# Fitting a minibinder to a Shewanella DUF2057 protein

This site on a DUF2057 domain-containing protein from Shewanella poses a problem of mixed chemistry. A helix rich in leucine lies beside strands and loops bearing polar and acidic groups, so a binder has to cover greasy surface without stranding those groups away from water.

Target sequence: MNIIMMNSFSVKMLLTSTTVGLTLLFGMPAQASSITVPDSMIVETVNGQNVSIKNTIGLSHGQQLVEINYSDLFQDNADDSGHWVRSESLYLTLEVAENQRYELATPDIYSAEDAREFLDNPQVTLSVNGQQQKNVALLTQSQLLTQLVLR

Starting binder, 76 residues: RRRRLSRREVRLLERRFLFAVWAAQQNGSEVGISSEDVSAIADYMARIGVPLFEPVERKLRRRYLGRADRARAARA

All structures and binding effects here are computed, and none has been measured in a laboratory. Each step mutates the working design, the best binder so far, and is compared with it.

## Step 1: Tryptophan 22 to phenylalanine, glutamine 25 to methionine

On the binder's first helix, Trp22 hydrogen-bonds to target Asn47 and rests against Gln63, Gln64, Leu65, Thr93 and Leu148. Binder Gln25 bonds to the backbone of target Leu148. Which binds more strongly, the variant or the working design?

Prediction: The working design does.

Phe22 reaches only target Gln63 and Leu65, and Met25 finds no lasting partner. The smaller ring and two lost hydrogen bonds probably share the blame.

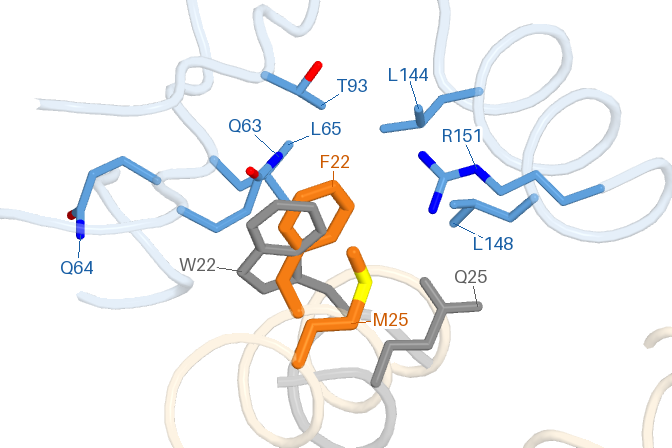
Tryptophan 22 to phenylalanine and glutamine 25 to methionine near target Leu65 and Leu148, with old side chains gray, new ones orange and target residues blue. Here and below, any dashes link polar atoms that lie close in one sampled model; a bond that most other predictions lack is treated as absent in the text.

## Step 2: Phenylalanine 19 to histidine, leucine 52 to glutamate

Binder Phe19, in the first helix, lies against target Gly48, Leu65 and Tyr91. Leu52, in a binder loop, has no steady contact. Do these mutations raise, lower or preserve binding?

Prediction: They raise it greatly, and both enter the working design.

His19 stays against target Gly48 and hydrogen-bonds to Tyr91, while Glu52 makes no steady contact in this model. A polar ring may suit the tyrosine's hydroxyl, and glutamate may suit an exposed loop, but their effects cannot be separated.

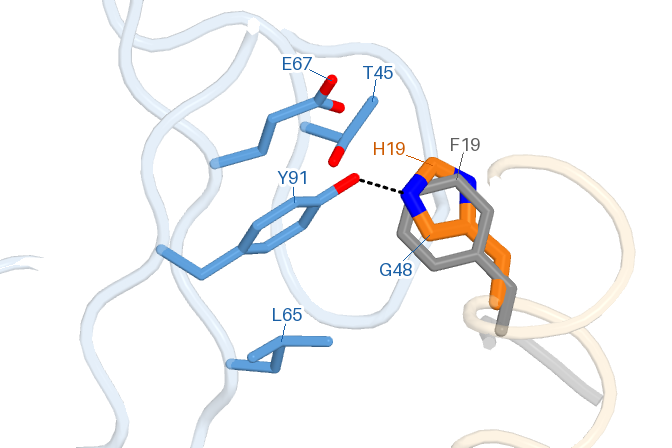
Phenylalanine 19 to histidine, beside target Gly48 and Tyr91.

## Step 3: Arginine 11 to glutamate, arginine 15 to lysine

These first-helix arginines form salt bridges, Arg11 with target Glu88 and Arg15 with target Glu67. Is the pair of mutations an upgrade?

Prediction: No, a large downgrade.

Lys15 keeps its bridge. Glu11 retains a backbone hydrogen bond to target Gln141 but loses Glu88, and repulsion between the two acids is the likely cost.

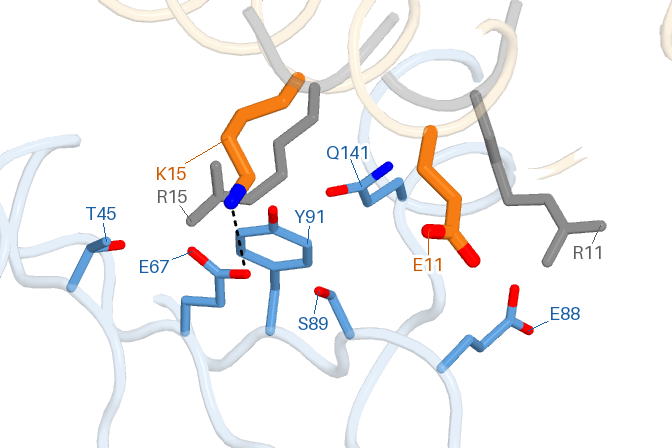
Arginine 11 to glutamate and arginine 15 to lysine, near target Glu88 and Glu67.

## Step 4: Arginine 15 to tyrosine, leucine 18 to phenylalanine

Binder Arg15 pairs with target Glu67, and Leu18, a turn further along, nestles against target Gln141, Leu144 and Leu145. Which way does affinity shift?

Prediction: Sharply downward.

The variant cannot be placed reliably on the target. Tyrosine lacks the charge for a salt bridge and phenylalanine may crowd the target helix, though no contacts are available to confirm either idea.

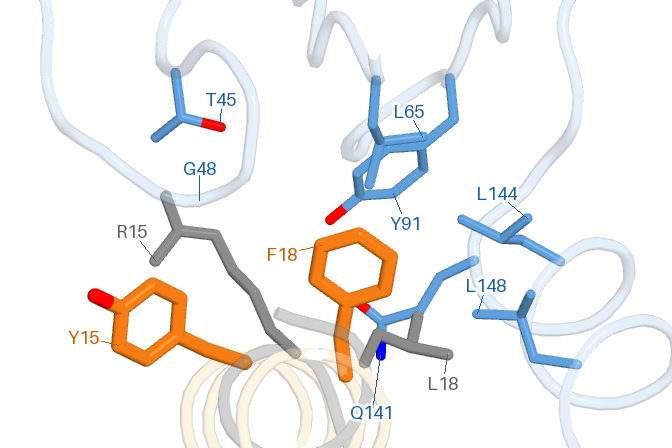
Arginine 15 to tyrosine and leucine 18 to phenylalanine, overlaid on the earlier pose near target Tyr91 and Leu144.

## Step 5: Arginine 15 to methionine, valine 21 to leucine

Alongside the bridge from binder Arg15 to target Glu67, the first helix sets Val21 against target Leu148. Should we expect this variant to keep, gain or lose binding?

Prediction: It is likely to lose binding.

Leu21 still meets target Leu148, but Met15 only grazes Gln141. The binder shifts, pulling its Leu18 off target Gln141 and Leu145. The missing positive charge is the likelier cause.

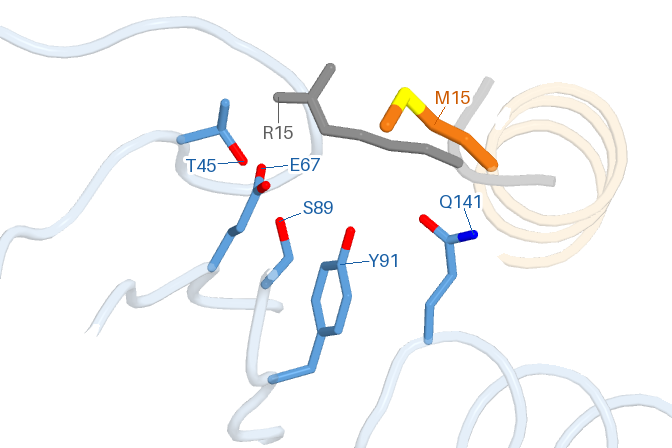
Arginine 15 to methionine, near target Glu67 and Gln141.

## Step 6: Arginine 15 to lysine, glutamine 26 to asparagine, serine 29 to alanine, lysine 59 to arginine

Binder Arg15 bridges to target Glu67, Gln26 brushes target Gln63, and the loop residue Ser29 has no regular partner. Lys59, on the binder's third helix, leans on target Val149. Does the variant or the working design bind more strongly?

Prediction: The variant appears stronger, and all four mutations carry forward.

Lys15 keeps the bridge, hydrogen-bonds to target Ser89 and touches Gln141. Arg59 lies across target Val149 and Leu150 and bonds to the backbone of Val149 and Arg151. Asn26 and Ala29 add no contacts, so the gain plausibly comes from the two basic residues.

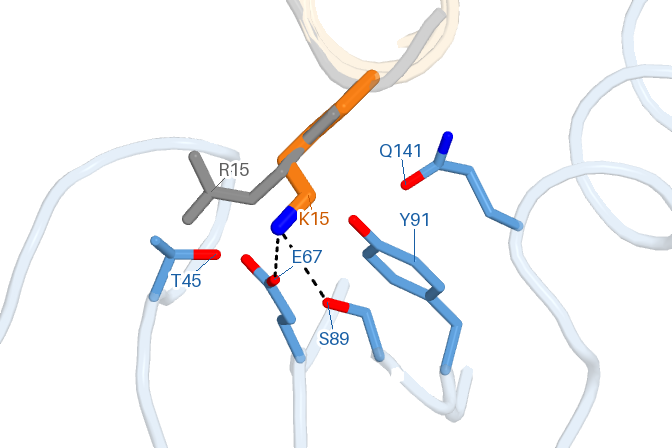
Arginine 15 to lysine, among target Glu67, Ser89 and Gln141.

## Step 7: Valine 31 to alanine, isoleucine 48 to valine

Neither Val31, in a binder loop, nor Ile48, in its second helix, steadily touches the target. Does trimming them raise, lower or preserve binding?

Prediction: It lowers binding substantially.

The new residues make no contact either, yet binder Leu18 loses target Gln141, and binder Val56 loses target Thr146 and Leu150. The larger side chains may support the binder's own fold and keep its helices aligned.

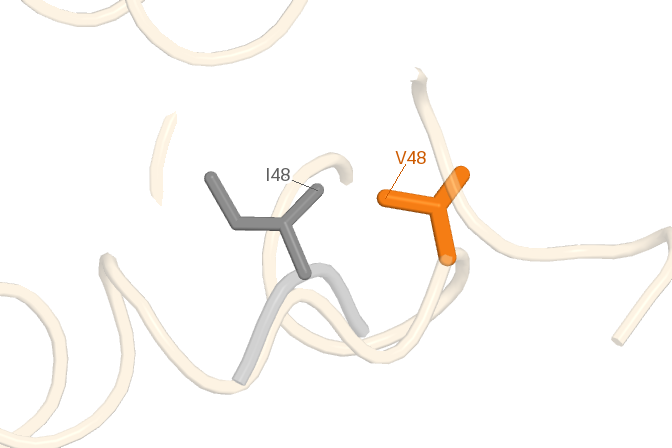
Isoleucine 48 to valine, with the old binder overlaid on the new pose and no target residue close enough to draw.

## Step 8: Lysine 15 to alanine, valine 56 to alanine

Binder Lys15 engages target Glu67, Ser89 and Gln141. On the third helix, Val56 fits against target Thr146, Val149 and Leu150. Are two alanines an upgrade?

Prediction: No, a severe downgrade.

No dependable binding arrangement emerges. Removing a salt bridge and a hydrophobic contact together probably loosens two separate parts of the interface.

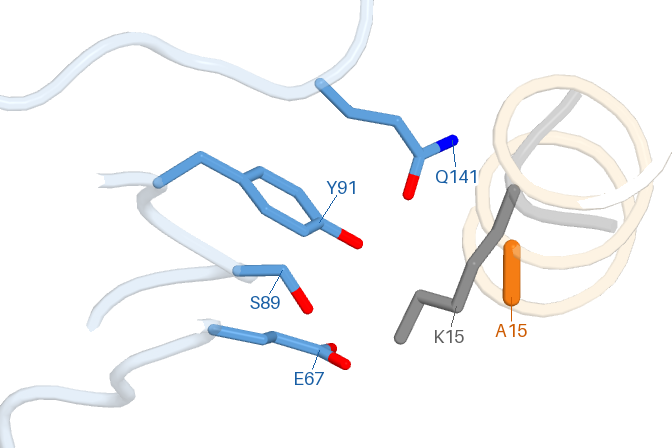
Lysine 15 to alanine, overlaid on the earlier pose near target Glu67 and Ser89.

## Step 9: Phenylalanine 17 to arginine, leucine 18 to alanine, glutamate 52 to arginine, valine 56 to isoleucine

Binder Phe17 and Leu18 share target Leu145, with Leu18 also touching Tyr91, Gln141 and Leu144. Binder Glu52 has no steady partner, and Val56 covers target Thr146, Val149 and Leu150. In which direction does affinity move?

Prediction: Far downward.

The model settles on no convincing pose. Placing arginine beside target Leu145 may be costly, but any of the four mutations could contribute.

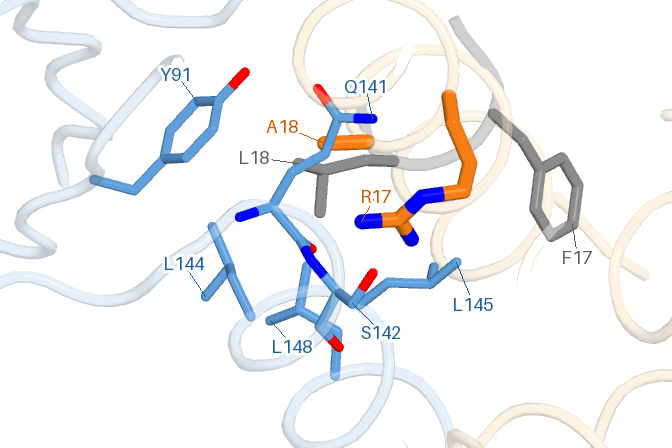
Phenylalanine 17 to arginine and leucine 18 to alanine, overlaid on the earlier pose near target Leu144 and Leu145.

## Step 10: Proline 55 to glutamate, leucine 60 to methionine

In the binder's third helix, Pro55 skims target Leu150 and Leu60 touches Val149. Is this variant expected to keep, gain or lose binding?

Prediction: It is likely to gain, and it becomes the working design.

Glu55 settles against target Leu150, and Met60 keeps Val149. Binder Arg63 takes over from Arg59 in bonding to the backbone of target Arg151. Glutamate's longer reach and methionine's flexibility may together seat this helix better.

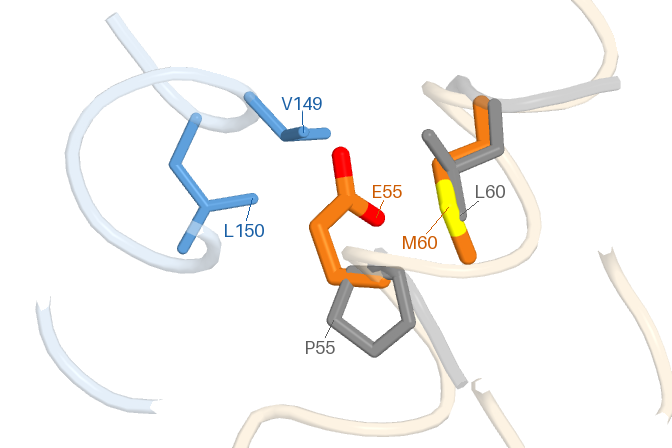
Proline 55 to glutamate and leucine 60 to methionine, against target Leu150 and Val149.

## Step 11: Arginine 11 to histidine, arginine 63 to phenylalanine

Binder Arg11 bridges to target Glu88, and binder Arg63 bonds to the backbone of target Val149 and Arg151. Which binds more strongly, the variant or the working design?

Prediction: Neither; they look equivalent, so the working design stays.

His11 hydrogen-bonds to target Glu88, Phe63 finds no stable contact, and binder Arg7 loses its own bridge to Glu88. These outlying interactions seem dispensable, perhaps because water competes for them.

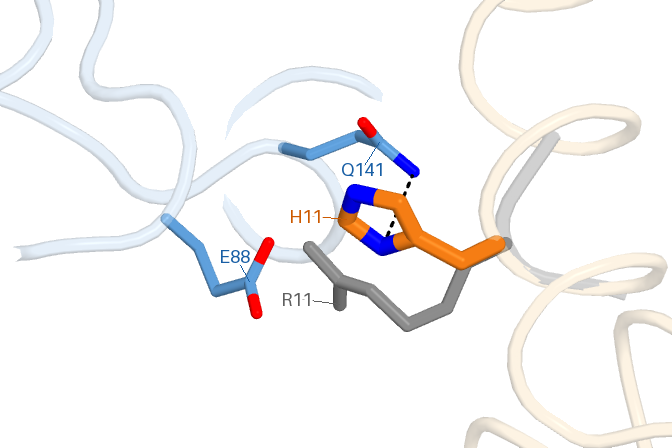
Arginine 11 to histidine, near target Glu88 and Gln141.

## Step 12: Lysine 15 to arginine, histidine 19 to leucine, arginine 47 to serine, arginine 59 to leucine

Binder Lys15 bonds to target Glu67 and Ser89, His19 to target Tyr91, and Arg59 to the backbone of target Leu150. Arg47, on the binder's second helix, has no steady contact. Does this set raise, lower or preserve binding?

Prediction: It preserves binding and is not adopted.

The hydrogen bonds to target Ser89, Tyr91 and Leu150 disappear, and Ser47 adds nothing. Still, Arg15 holds target Glu67, Leu19 touches Gly48, and Leu59 covers Val149 and Leu150. The salt bridge and packing apparently suffice.

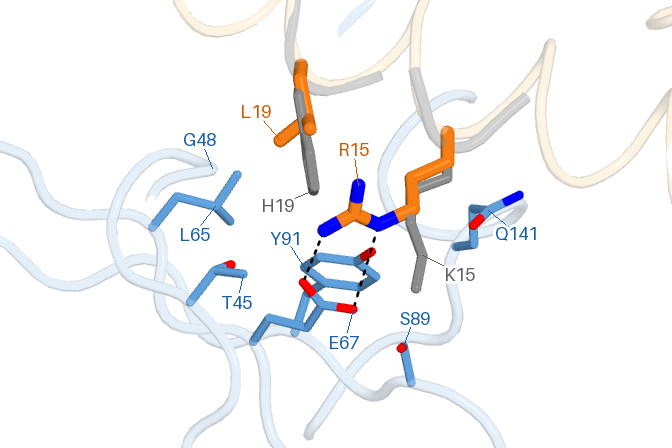
Lysine 15 to arginine and histidine 19 to leucine, near target Glu67, Gly48 and Tyr91.

## Step 13: Lysine 15 to isoleucine, valine 56 to tyrosine

Binder Lys15 reaches target Glu67, Ser89 and Gln141, while Val56 sits on target Thr146, Val149 and Leu150. Is this an upgrade?

Prediction: No, a downgrade.

Ile15 keeps only target Gln141, and Tyr56 trades Leu150 for Leu145. Extra hydrophobic bulk apparently fails to repay the lost salt bridge, and may itself fit poorly.

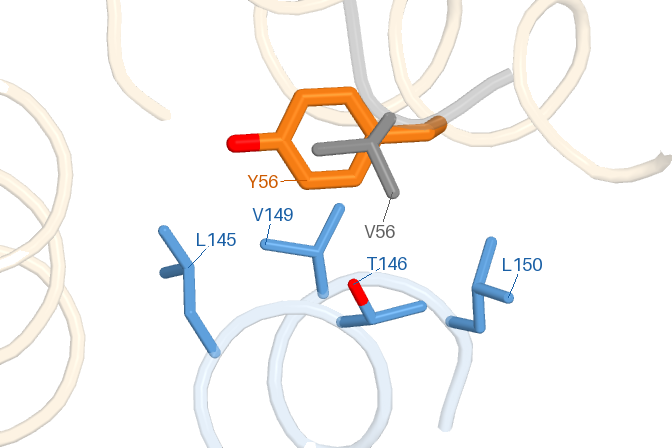
Valine 56 to tyrosine, beside target Leu145, Thr146, Val149 and Leu150.

## Step 14: Lysine 15 to arginine, arginine 59 to glutamate

Binder Lys15 pairs with target Glu67. Arg59 rests on target Val149 and Leu150 and bonds to the latter's backbone. Which way does affinity go?

Prediction: Neither way, and the working design stands.

Arg15 maintains the bridge, while Glu59 touches only target Leu150. Charge reversal is probably tolerated at 59 because that arginine has no acidic partner on the target.

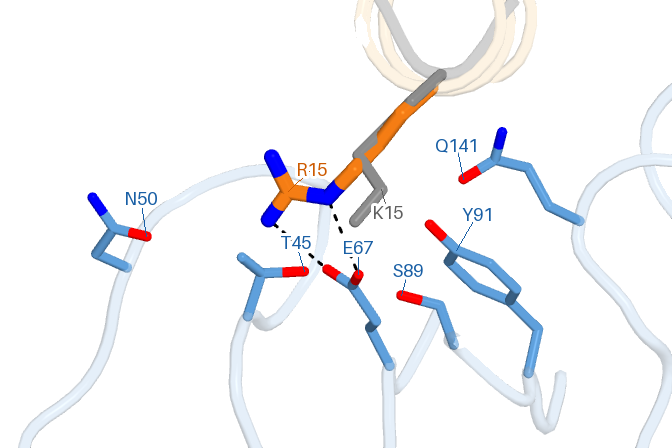
Lysine 15 to arginine, near target Glu67 and Gln141.

## Step 15: Lysine 15 to glutamate, leucine 18 to asparagine, methionine 45 to threonine, glutamate 52 to phenylalanine

Binder Lys15 bridges to target Glu67, and Leu18 lies amid target Tyr91, Gln141, Leu144, Leu145 and Leu148. Met45, on the binder's second helix, touches target Ser142 and Leu145, while Glu52 now meets target Thr146 and Leu150. Is binding kept, gained or lost?

Prediction: Much of it is likely lost.

No trustworthy complex forms in the model. An acid facing target Glu67 and a polar amide among leucines are both plausible culprits.

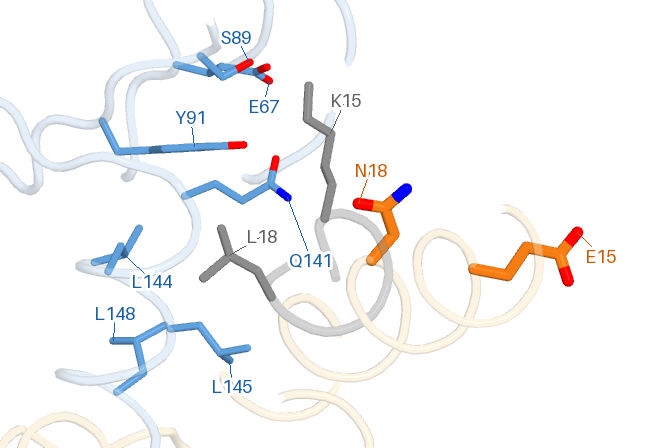
Lysine 15 to glutamate and leucine 18 to asparagine, overlaid on the earlier pose near target Glu67 and Leu144.

## Step 16: Arginine 11 to phenylalanine, leucine 18 to alanine

Binder Arg11 pairs with target Glu88, and Leu18 spans the patch from target Tyr91 to Leu148. Which is the stronger binder, the variant or the working design?

Prediction: They look about equal, and neither mutation is kept.

Phe11 lies against target Glu88 and Gln141, while Ala18 touches only Leu145. Either the new ring compensates or leucine matters less than its contacts suggest. Alanine at 18 is therefore unlikely to explain step 9 alone.

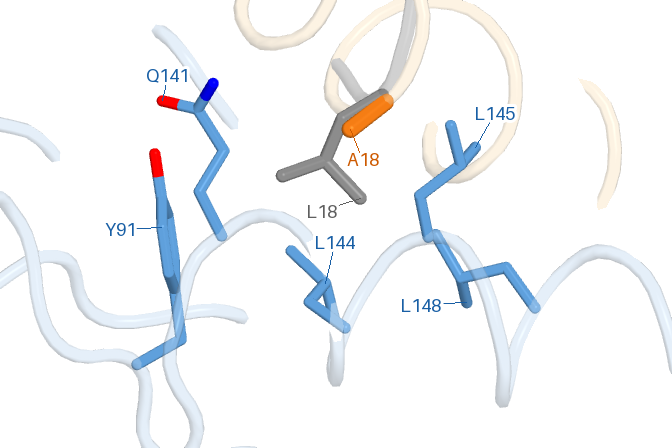
Leucine 18 to alanine, facing target Tyr91, Leu144 and Leu145.

## Step 17: Glutamate 14 to histidine, tryptophan 22 to threonine

On the first helix, Glu14 hydrogen-bonds to target Gln141 and Ser142. Binder Trp22 bonds to target Asn47 and fills the space between Gln63, Leu65, Thr93 and Leu148. Do the mutations raise, lower or preserve binding?

Prediction: They lower it markedly.

His14 loses target Ser142, and Thr22 reaches only Leu65. As in step 1, shrinking the tryptophan probably leaves a broad surface uncovered, though the histidine may add to the loss.

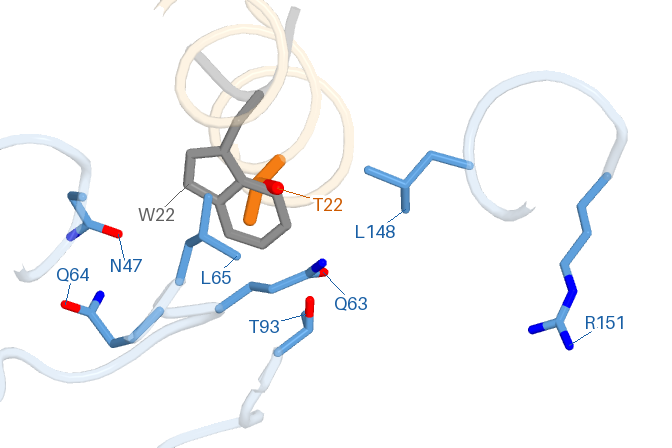
Tryptophan 22 to threonine, near target Asn47, Leu65 and Leu148.

## Step 18: Glutamate 14 to asparagine, asparagine 26 to histidine, tyrosine 44 to asparagine, valine 56 to tryptophan

Binder Glu14 bonds to target Gln141 and Ser142, and Val56 touches target Thr146, Val149 and Leu150. Binder Asn26 grazes target Gln63 and Arg151, and Tyr44 grazes target Ser142. Is this set an upgrade?

Prediction: No, a major downgrade.

Asn14 loses both hydrogen bonds, and Trp56 keeps only target Val149. His26 meets target Gln63, while Asn44 has no steady partner. Asparagine may be too short at 14 and tryptophan too bulky at 56.

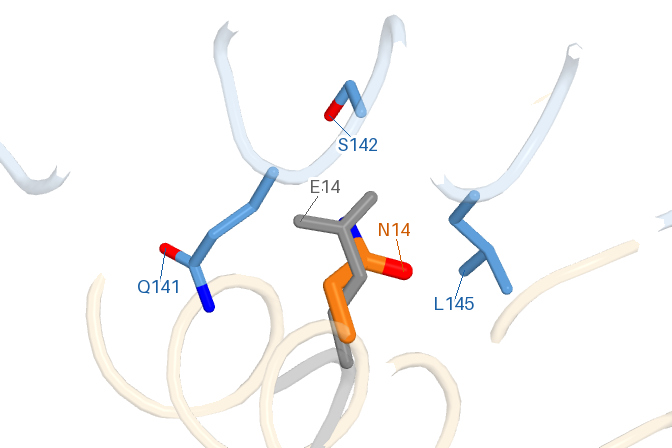
Glutamate 14 to asparagine, near target Gln141, Ser142 and Leu145.

## Step 19: Arginine 11 to leucine, valine 21 to leucine

Binder Arg11 bridges to target Glu88 and bonds through the backbone to Gln141. Binder Val21 touches target Leu148. Where does affinity move?

Prediction: It likely stays level, so the working design is unchanged.

Leu11 gives up the bridge but keeps the backbone bond, and Leu21 adds target Val149. This tolerance suggests that methionine at 15 was the trouble in step 5.

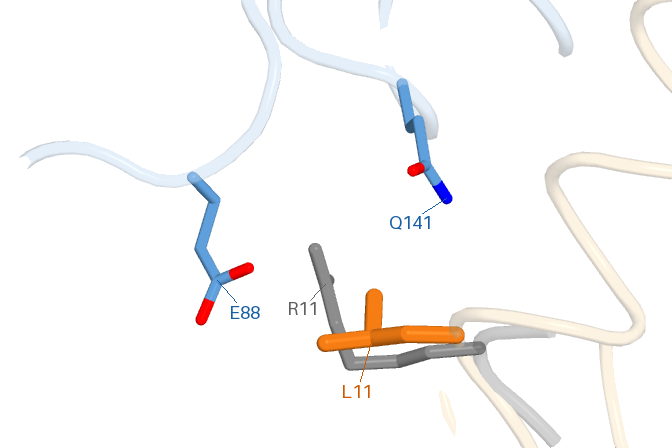
Arginine 11 to leucine, near target Glu88 and Gln141.

## What this target wants

The best design comes from step 10 and carries the mutations of steps 2, 6 and 10. It is predicted to bind far better than the starting binder, with a confidently modelled interface.

Final sequence: RRRRLSRREVRLLEKRFLHAVWAAQNNGAEVGISSEDVSAIADYMARIGVPEFEEVERRMRRRYLGRADRARAARA

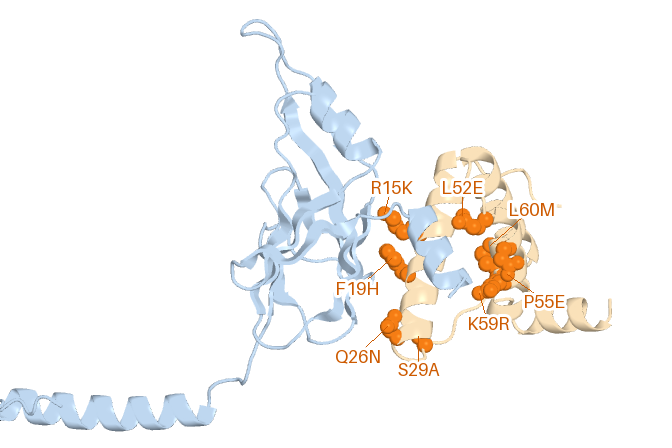
The final complex, target pale blue and binder pale orange, with side chains that differ from the start as orange spheres.

Because mutations came in groups, each position's role is inferred. On the binder's first helix, the predictions favor lysine or arginine at 15 for target Glu67, glutamate at 14 for target Gln141 and Ser142, and tryptophan at 22 to span the target's strands and helix. Gln25 adds a bond to the target backbone. Binder positions 17, 18 and 21 suit nonpolar side chains against the target's leucines, with some latitude in size at 18 and 21, while 19 accepts histidine or leucine.

On the third helix, the predictions favor compact valine at 56, flanked by Glu55 and Met60, over target Val149 and Leu150. Binder positions 59 and 63 are permissive, and 11 accepts neutral residues. The models argue against an acid at 11, losing the positive charge at 15, shrinking Trp22, placing a large ring at 56, and trimming Val31 and Ile48 together, even though neither steadily touches the target.